User: A glutamate in a loop of the target is the one residue the starting nanobody holds with a salt bridge. The target is a ThiS family protein from Syntrophorhabdus sp., and the sequence may be one domain of it.
Target: MQIKIRPNIEVPEIPQAIELDEGACLRDALLVVTPQLVDAKTGKYRDDPDIWEVTLNGISIYALPKGLETRMKEGDAIGMELILISGG
Starting nanobody: QVQLVESGGGLVQAGGSLRLSCAASGFTTDDLITYWYRQAPGKEREWVAAINTGTGNTRYADSVKGRFTISRDNAKNTVYLQMNSLKPEDTAVYYCNVLELISSNKGERYWGQGTQVTVSA

In silico complex, binder last:
Amino acid sequence: MQIKIRPNIEVPEIPQAIELDEGACLRDALLVVTPQLVDAKTGKYRDDPDIWEVTLNGISIYALPKGLETRMKEGDAIGMELILISGG
Amino acid sequence: QVQLVESGGGLVQAGGSLRLSCAASGFTTDDLITYWYRQAPGKEREWVAAINTGTGNTRYADSVKGRFTISRDNAKNTVYLQMNSLKPEDTAVYYCNVLELISSNKGERYWGQGTQVTVSA
């Protein structure tokens, strides 16, 4: 399934879309896009997640009932806001 | 031409201090985001601290909060990482990285060469 990536600032290391296997969750997507923000061993958001604020379809990951375990769907959009730019 | 030159690394005893510098030149904007990363032998590179040199906003990794301070001197186009209360686990090559905001929604990224920090017990 294809997942869209929508950063507030386009940078070379962030793709515009990724492909995931069916049944993948938000954590799986973040491991592909921004592996530095996810602890690969525990699957939790890293101690310092504040560089990119992440949303799924406009909803903060901290507001998702299942958090990073949220199941992905075809055409989902992951928003990424570089916090040192936003609100600026 | 963009250049990033890191300096200030060295050997220091645990509990000591070092100040790293990242001198930048060749950028066309004042809105730069400078990051410090570090990489210990056999480990993945990890983020340490960041500063938006235009606004002064800063962020720190939990492992360094209260011990490290990132700061800027815009007159010298230089970002500093003041490292206090150093521990052996801070031993790594420290890299500066700059995101240059070249348009309202596009950035370019540049890496420095790295500077070695070694903290002895």
Numbering runs sequentially along each chain. That glutamate is E13, so what surrounds it?

Advisor: The nanobody's R109, in CDR3, makes the salt bridge. Nearby, binder L99 packs on target V11, and the backbones of binder N105 and G107 hydrogen-bond with the backbone of target E10. Across the site, CDR1 and CDR2 cover a greasy strand and loop, L82 to I85, plus I51. Acidic D48, D50 and E53 lie close by. Everything here, shapes and effects alike, is computed from predicted structures and scored at the interface; none of it is measured.

User: Take the starting design as the reference. The first mutant combines I to T at position 33 and Y to L at position 35, both in CDR1, with L to F at position 101 in CDR3. What happens?

Advisor: Predicted affinity falls sharply, so the reference stays. I33 packs on target L82, L84 and I85, Y35 on I51, and L101 on I85. The mutant's predicted placement is too uncertain to read new contacts. T is smaller and more polar than I, which may cost greasy contact, but the three replacements can't be separated.

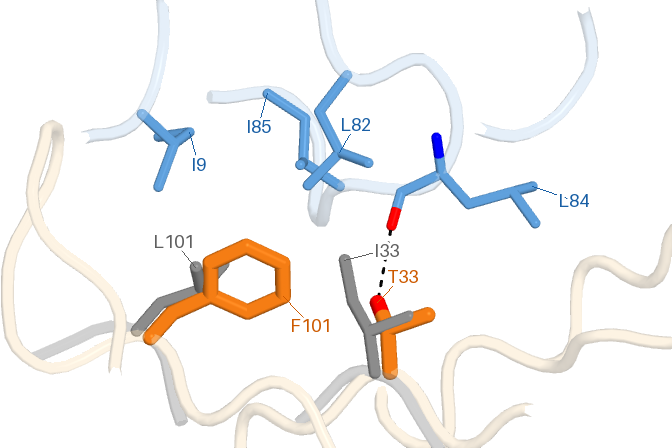
I33T and L101F near target I9, L82, L84 and I85, with old side chains gray, new ones orange and target residues blue. The close-ups each come from a single predicted structure, whose polar contacts are dashed; the text follows the consensus of the predictions, so the two can differ.

User: Next come I to R at position 33, R to S at position 59 in CDR2, and G to S at position 107 in CDR3. Does this mutant gain?

Advisor: No, it scores far below the reference, which is kept. I33 sits against L82, L84 and I85, R59 packs on D50, I83 and L84, and G107 bonds through its backbone to E10. The new pose is unreliable. Putting a charge where I33 meets greasy residues is a likely problem, though the trio hides each share.

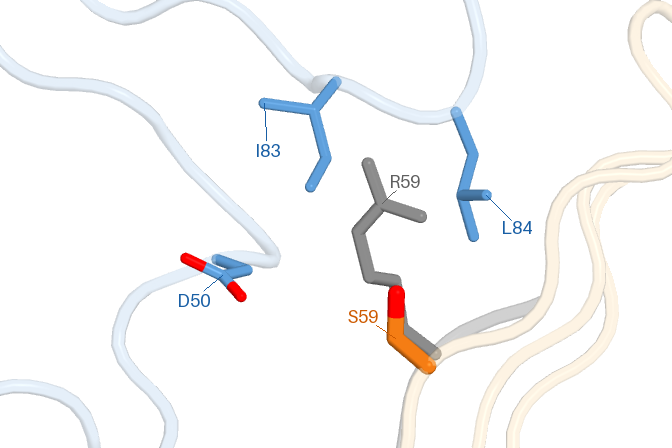
R59S near target D50, I83 and L84, with the variant laid onto the earlier design's pose.

User: What about Y to W at position 35, S to R at position 103 and K to G at position 106, the last two in CDR3?

Advisor: This mutant is expected to hurt badly, and the reference is unchanged. Y35 packs on I51, while S103 only grazes I9 and K106 only grazes I9 and E10. No trustworthy new arrangement emerges. W is bulkier than Y and may fit poorly against I51, but the blame can't be assigned.

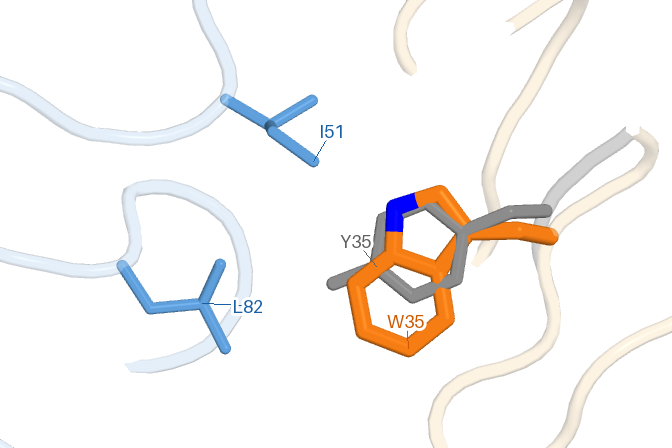
Y35W near target I51 and L82.

User: Try Y to F at position 35 alone. It removes just a hydroxyl.

Advisor: The mutant scores below the reference, so Y35 remains. Both Y35 and F35 pack on I51, and no contact is listed as lost. The contacts don't explain the drop.

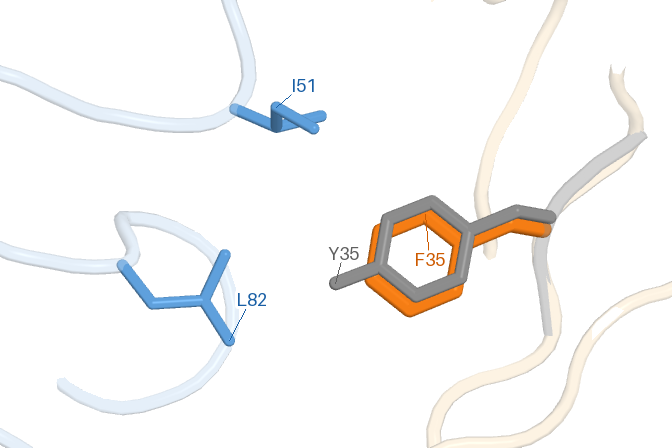
Y35F near target I51 and L82.

User: Now Y to T at position 35, A to F at position 50 in CDR2, and N to S at position 105 in CDR3?

Advisor: Predicted affinity drops by a large margin, and the reference holds. Y35 covers I51, A50 just reaches L84, and N105 pairs backbone to backbone with E10. What replaces these contacts can't be read with confidence. Losing the aromatic ring at position 35 may matter, but so may either other replacement.

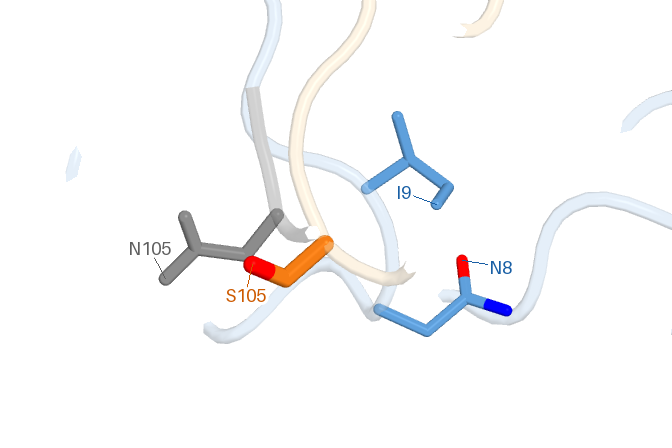
N105S near target N8 and I9.

User: The next mutant carries N to D at position 52 in CDR2, with S to K at position 103 and R to H at position 109 in CDR3. How does it fare?

Advisor: It is expected to hurt, though less severely than the previous mutant, and it is not carried forward. The N52 side chain hydrogen-bonds to the backbone of L84, S103 lightly meets I9, and R109 packs on E13 and forms the salt bridge. The replacements' contacts are uncertain. H usually carries less positive charge than R, so a weaker hold on E13 is plausible, but unproven within this set.

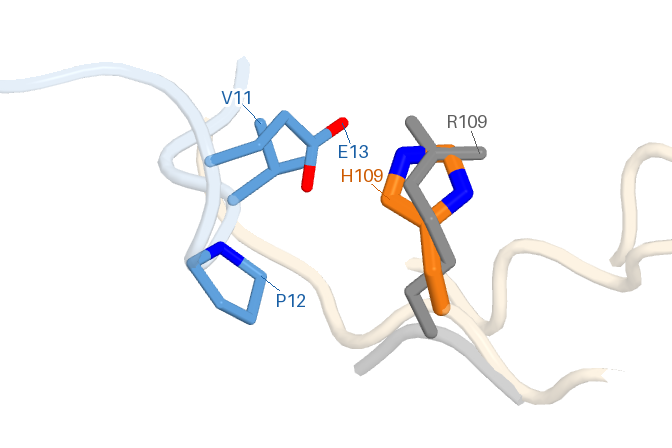
R109H near target V11, P12 and E13, with the variant laid onto the earlier design's pose.

User: And K to S at position 106, G to A at position 107 and R to H at position 109, all in CDR3?

Advisor: The mutant scores far below the reference, which stays put. K106 makes only slight contact with I9 and E10, G107 gives its backbone bond to E10, and R109 holds E13. The model offers no dependable view of the new contacts. Two positive or potentially positive side chains facing acidic residues are weakened or removed, a possible cause among others.

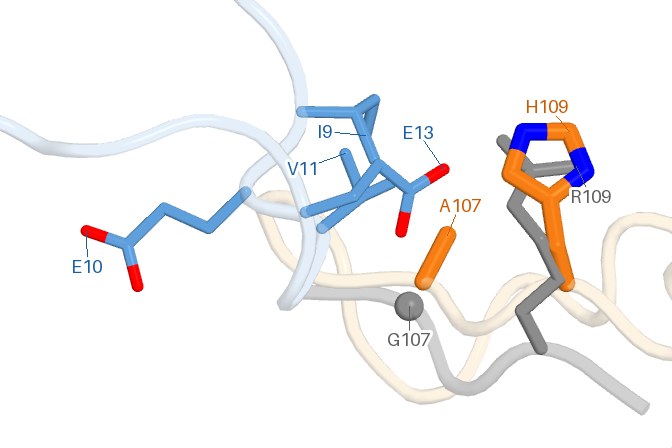
G107A and R109H near target I9, E10, V11 and E13.

User: Consider N to T at position 105 by itself.

Advisor: Predicted affinity hardly moves, and the reference keeps N105. N105 and T105 both make the backbone-to-backbone hydrogen bond with E10. Since that bond doesn't use the side chain, it is reasonable that this replacement is tolerated.

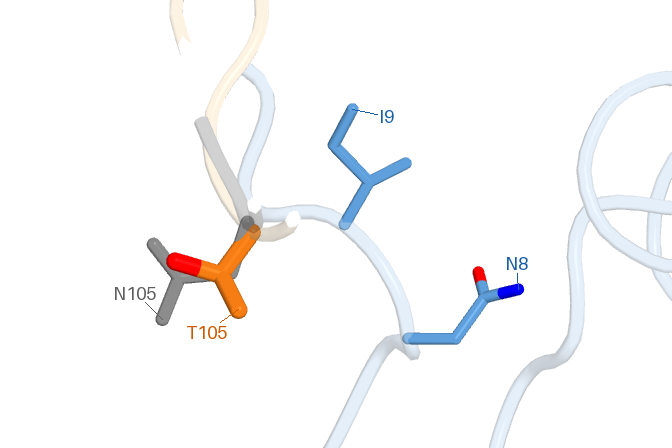
N105T near target N8 and I9.

User: L to R at position 99, in CDR3, also comes alone. What does a long, charged side chain do there?

Advisor: It is expected to hurt greatly, so L99 is retained. L99 packs on target V11; where R99 would settle is unclear. Charge is a poor match for greasy V11, which likely contributes to the fall.

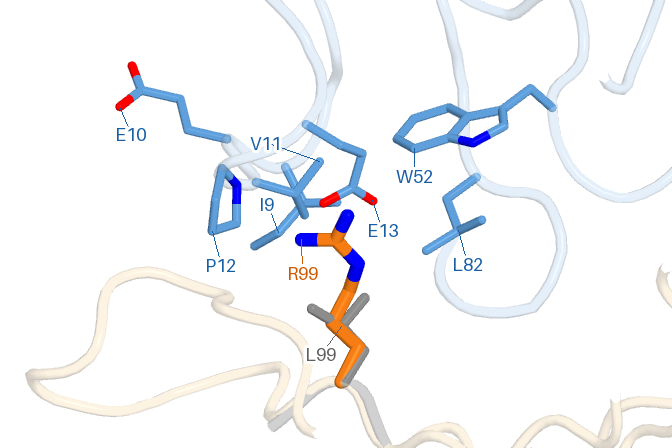
L99R near target I9, E10, V11, P12, E13, W52 and L82, with the variant laid onto the earlier design's pose.

User: The next mutant joins N to V at position 57 in CDR2 with E to F at position 108 and R to F at position 109 in CDR3. The last gives up the salt bridge to E13. What is the result?

Advisor: The mutant scores above the reference and becomes the new one. N57 and E108 had only slight contact with L84 and P12; V57 and F108 now pack on those residues. F109 trades the E13 salt bridge for packing on V11 and L82. Elsewhere, the Y35 side chain gains a hydrogen bond to the backbone of I83, while L99 loses V11. Added greasy contact plausibly drives the gain, but no single replacement can claim it.

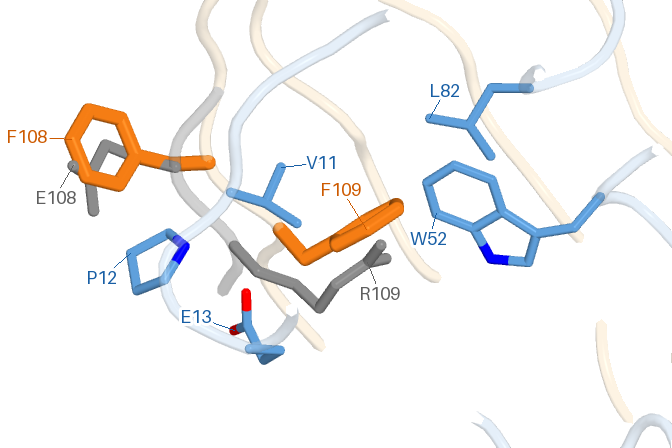
E108F and R109F near target V11, P12, E13, W52 and L82.

User: Against this new reference, repeat Y to F at position 35. What now?

Advisor: Predicted affinity rises, and F35 is carried forward. Y35 packs on I51 and bonds to the backbone of I83. F35 loses that hydrogen bond but packs on I51, L82 and I83, and L99 now packs on L82. Wider greasy contact may outweigh the lost bond. The same replacement lowered the prediction in the starting design, so its value depends on its surroundings.

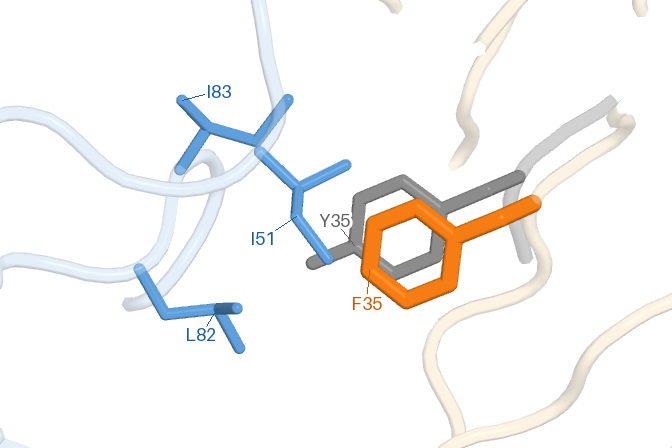
Y35F near target I51, L82 and I83.

User: With F35 in the reference, does R to D at position 59 in CDR2 reverse a useful charge?

Advisor: The score stays about level, and the reference keeps R59. R59 makes a salt bridge with E53 and packs on I83 and L84; D59 only skims those two greasy residues. The lost contacts would suggest a penalty, so they don't explain the near tie.

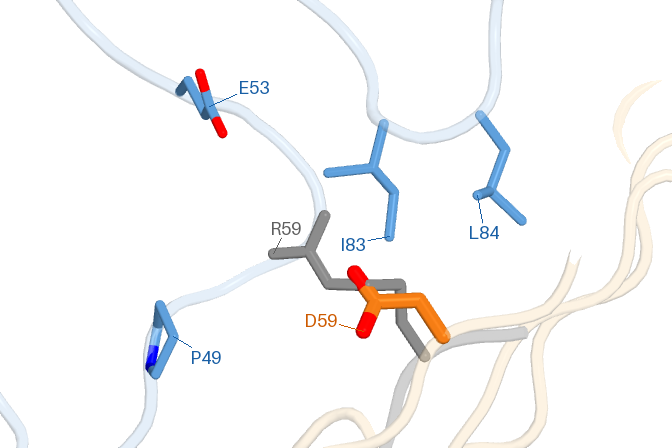
R59D near target P49, E53, I83 and L84.

User: Then R to Y at position 59, swapping charge for an aromatic ring?

Advisor: This one scores far below the reference, so R59 stays. Y59 still packs on I83 and L84 but has no salt bridge with E53. Around it, F35 and W47 lose I83, and V57 loses L84. That loss of neighboring contact may explain the drop better than the missing salt bridge, which D59 also lacks.

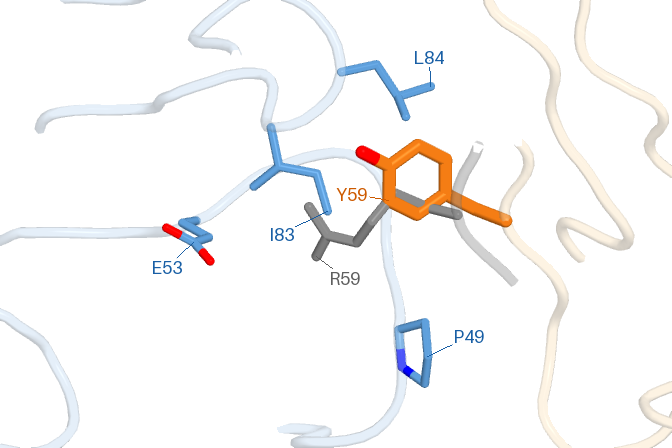
R59Y near target P49, E53, I83 and L84.

User: Another trio: I to N at position 33 and F to I at position 35 in CDR1, plus N to L at position 52 in CDR2?

Advisor: It is expected to hurt severely, and the reference stands. I33 packs on L84 and I85, but N33 finds no steady partner. I35 keeps I51 and gains L84, yet loses L82 and I83. L52 packs on L84 in place of the N52 side chain's bond to that residue's backbone. Polar N33 seems ill suited to a greasy patch, though the trio can't confirm it.

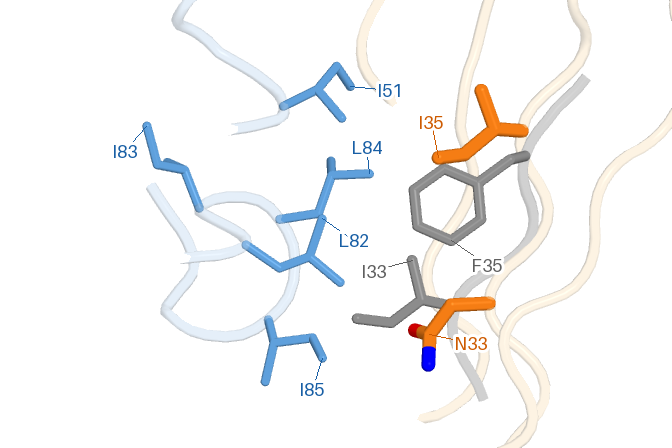
I33N and F35I near target I51, L82, I83, L84 and I85.

User: What if I becomes L at position 33, F returns to Y at position 35, and L becomes W at position 99?

Advisor: Predicted affinity falls steeply, and nothing is carried forward. L33 keeps I85 but loses L84. Y35 packs on I51 and I83 and regains its bond to the backbone of I83, but loses L82. W99 touches I9, V11, W52 and L82, where L99 packs on L82 alone. More contact at position 99 therefore doesn't rescue the mutant, and the contacts don't show which replacement does the harm.

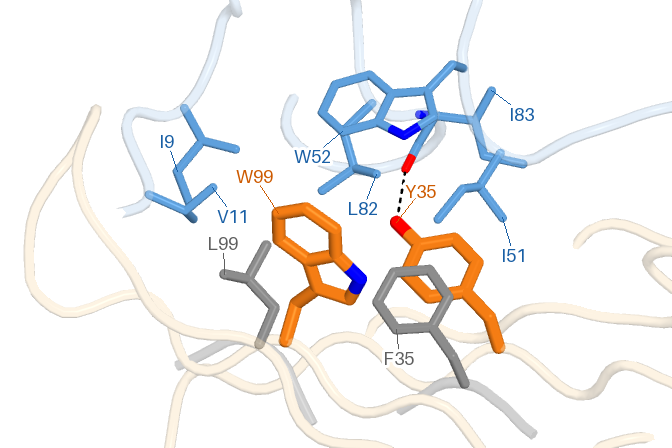
F35Y and L99W near target I9, V11, I51, W52, L82 and I83.

User: Back to position 59, with R to L alone?

Advisor: The mutant scores below the reference, so R59 remains. L59 packs on I83 but loses L84 and the salt bridge with E53. F35 and W47 also lose I83, and L99 loses L82. As with Y59, weakened neighboring contacts are a plausible cause.

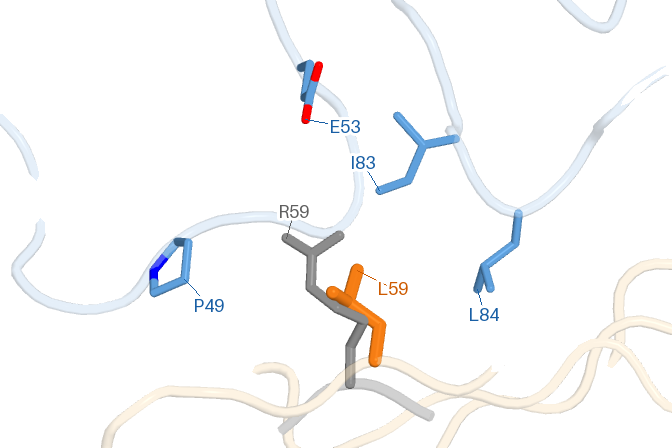
R59L near target P49, E53, I83 and L84.

User: Finally for CDR2, T to D at position 55?

Advisor: It is expected to hurt, and T55 is kept. Neither T55 nor D55 has a steady contact with the target, so the contacts leave this result unexplained.

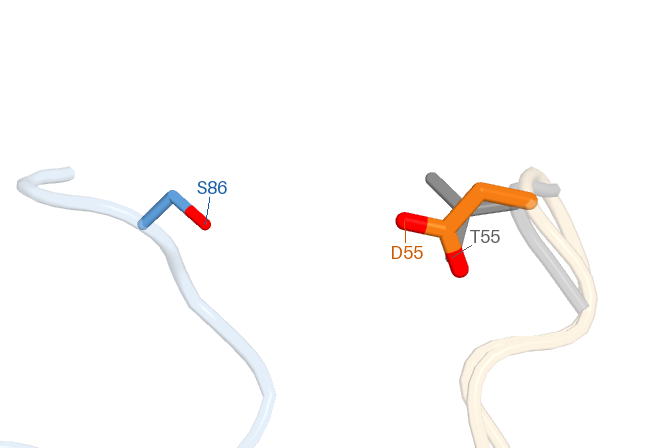
T55D near target S86.

User: Which design stands as the overall best?

Advisor: The one carrying V57, F108, F109 and F35. It scores far above the starting design, and its predicted interface is moderately confident.
Best design: QVQLVESGGGLVQAGGSLRLSCAASGFTTDDLITFWYRQAPGKEREWVAAINTGTGVTRYADSVKGRFTISRDNAKNTVYLQMNSLKPEDTAVYYCNVLELISSNKGFFYWGQGTQVTVSA

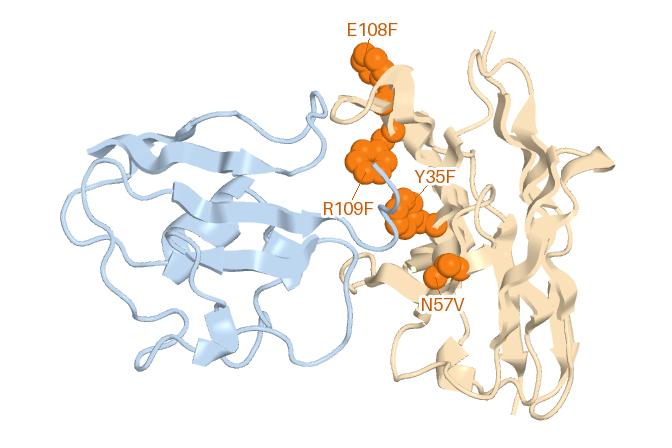
The whole final complex, target pale blue and binder pale orange, with side chains that differ from the start as orange spheres.

User: So what does this target want from a binder?

Advisor: The predictions favor a greasy surface with a few well-placed polar contacts. In CDR1, I33 suits L84 and I85; T, R, N and L there all appear only in losing combinations. Position 35 favors aromatic F beside I51, L82 and I83, but only once V57, F108 and F109 are present. In CDR2, V57 packs on L84, while the N52 side chain bonds to its backbone. R59 is a sound choice near E53, I83 and L84: D is about equal, but Y and L score lower.

In CDR3, L99 should stay greasy, since R alone is expected to hurt greatly. F108 and F109 suit P12, V11 and their surroundings, though their gain is shared with V57. L101 packs on I9 and I85. The backbones at N105 and G107 pair with E10; T is tolerated at position 105, while changes to G107 are tried only in losing groups. Avoid charge against the greasy patch, D at position 55, and replacements at position 59 that pull neighbors away from I83.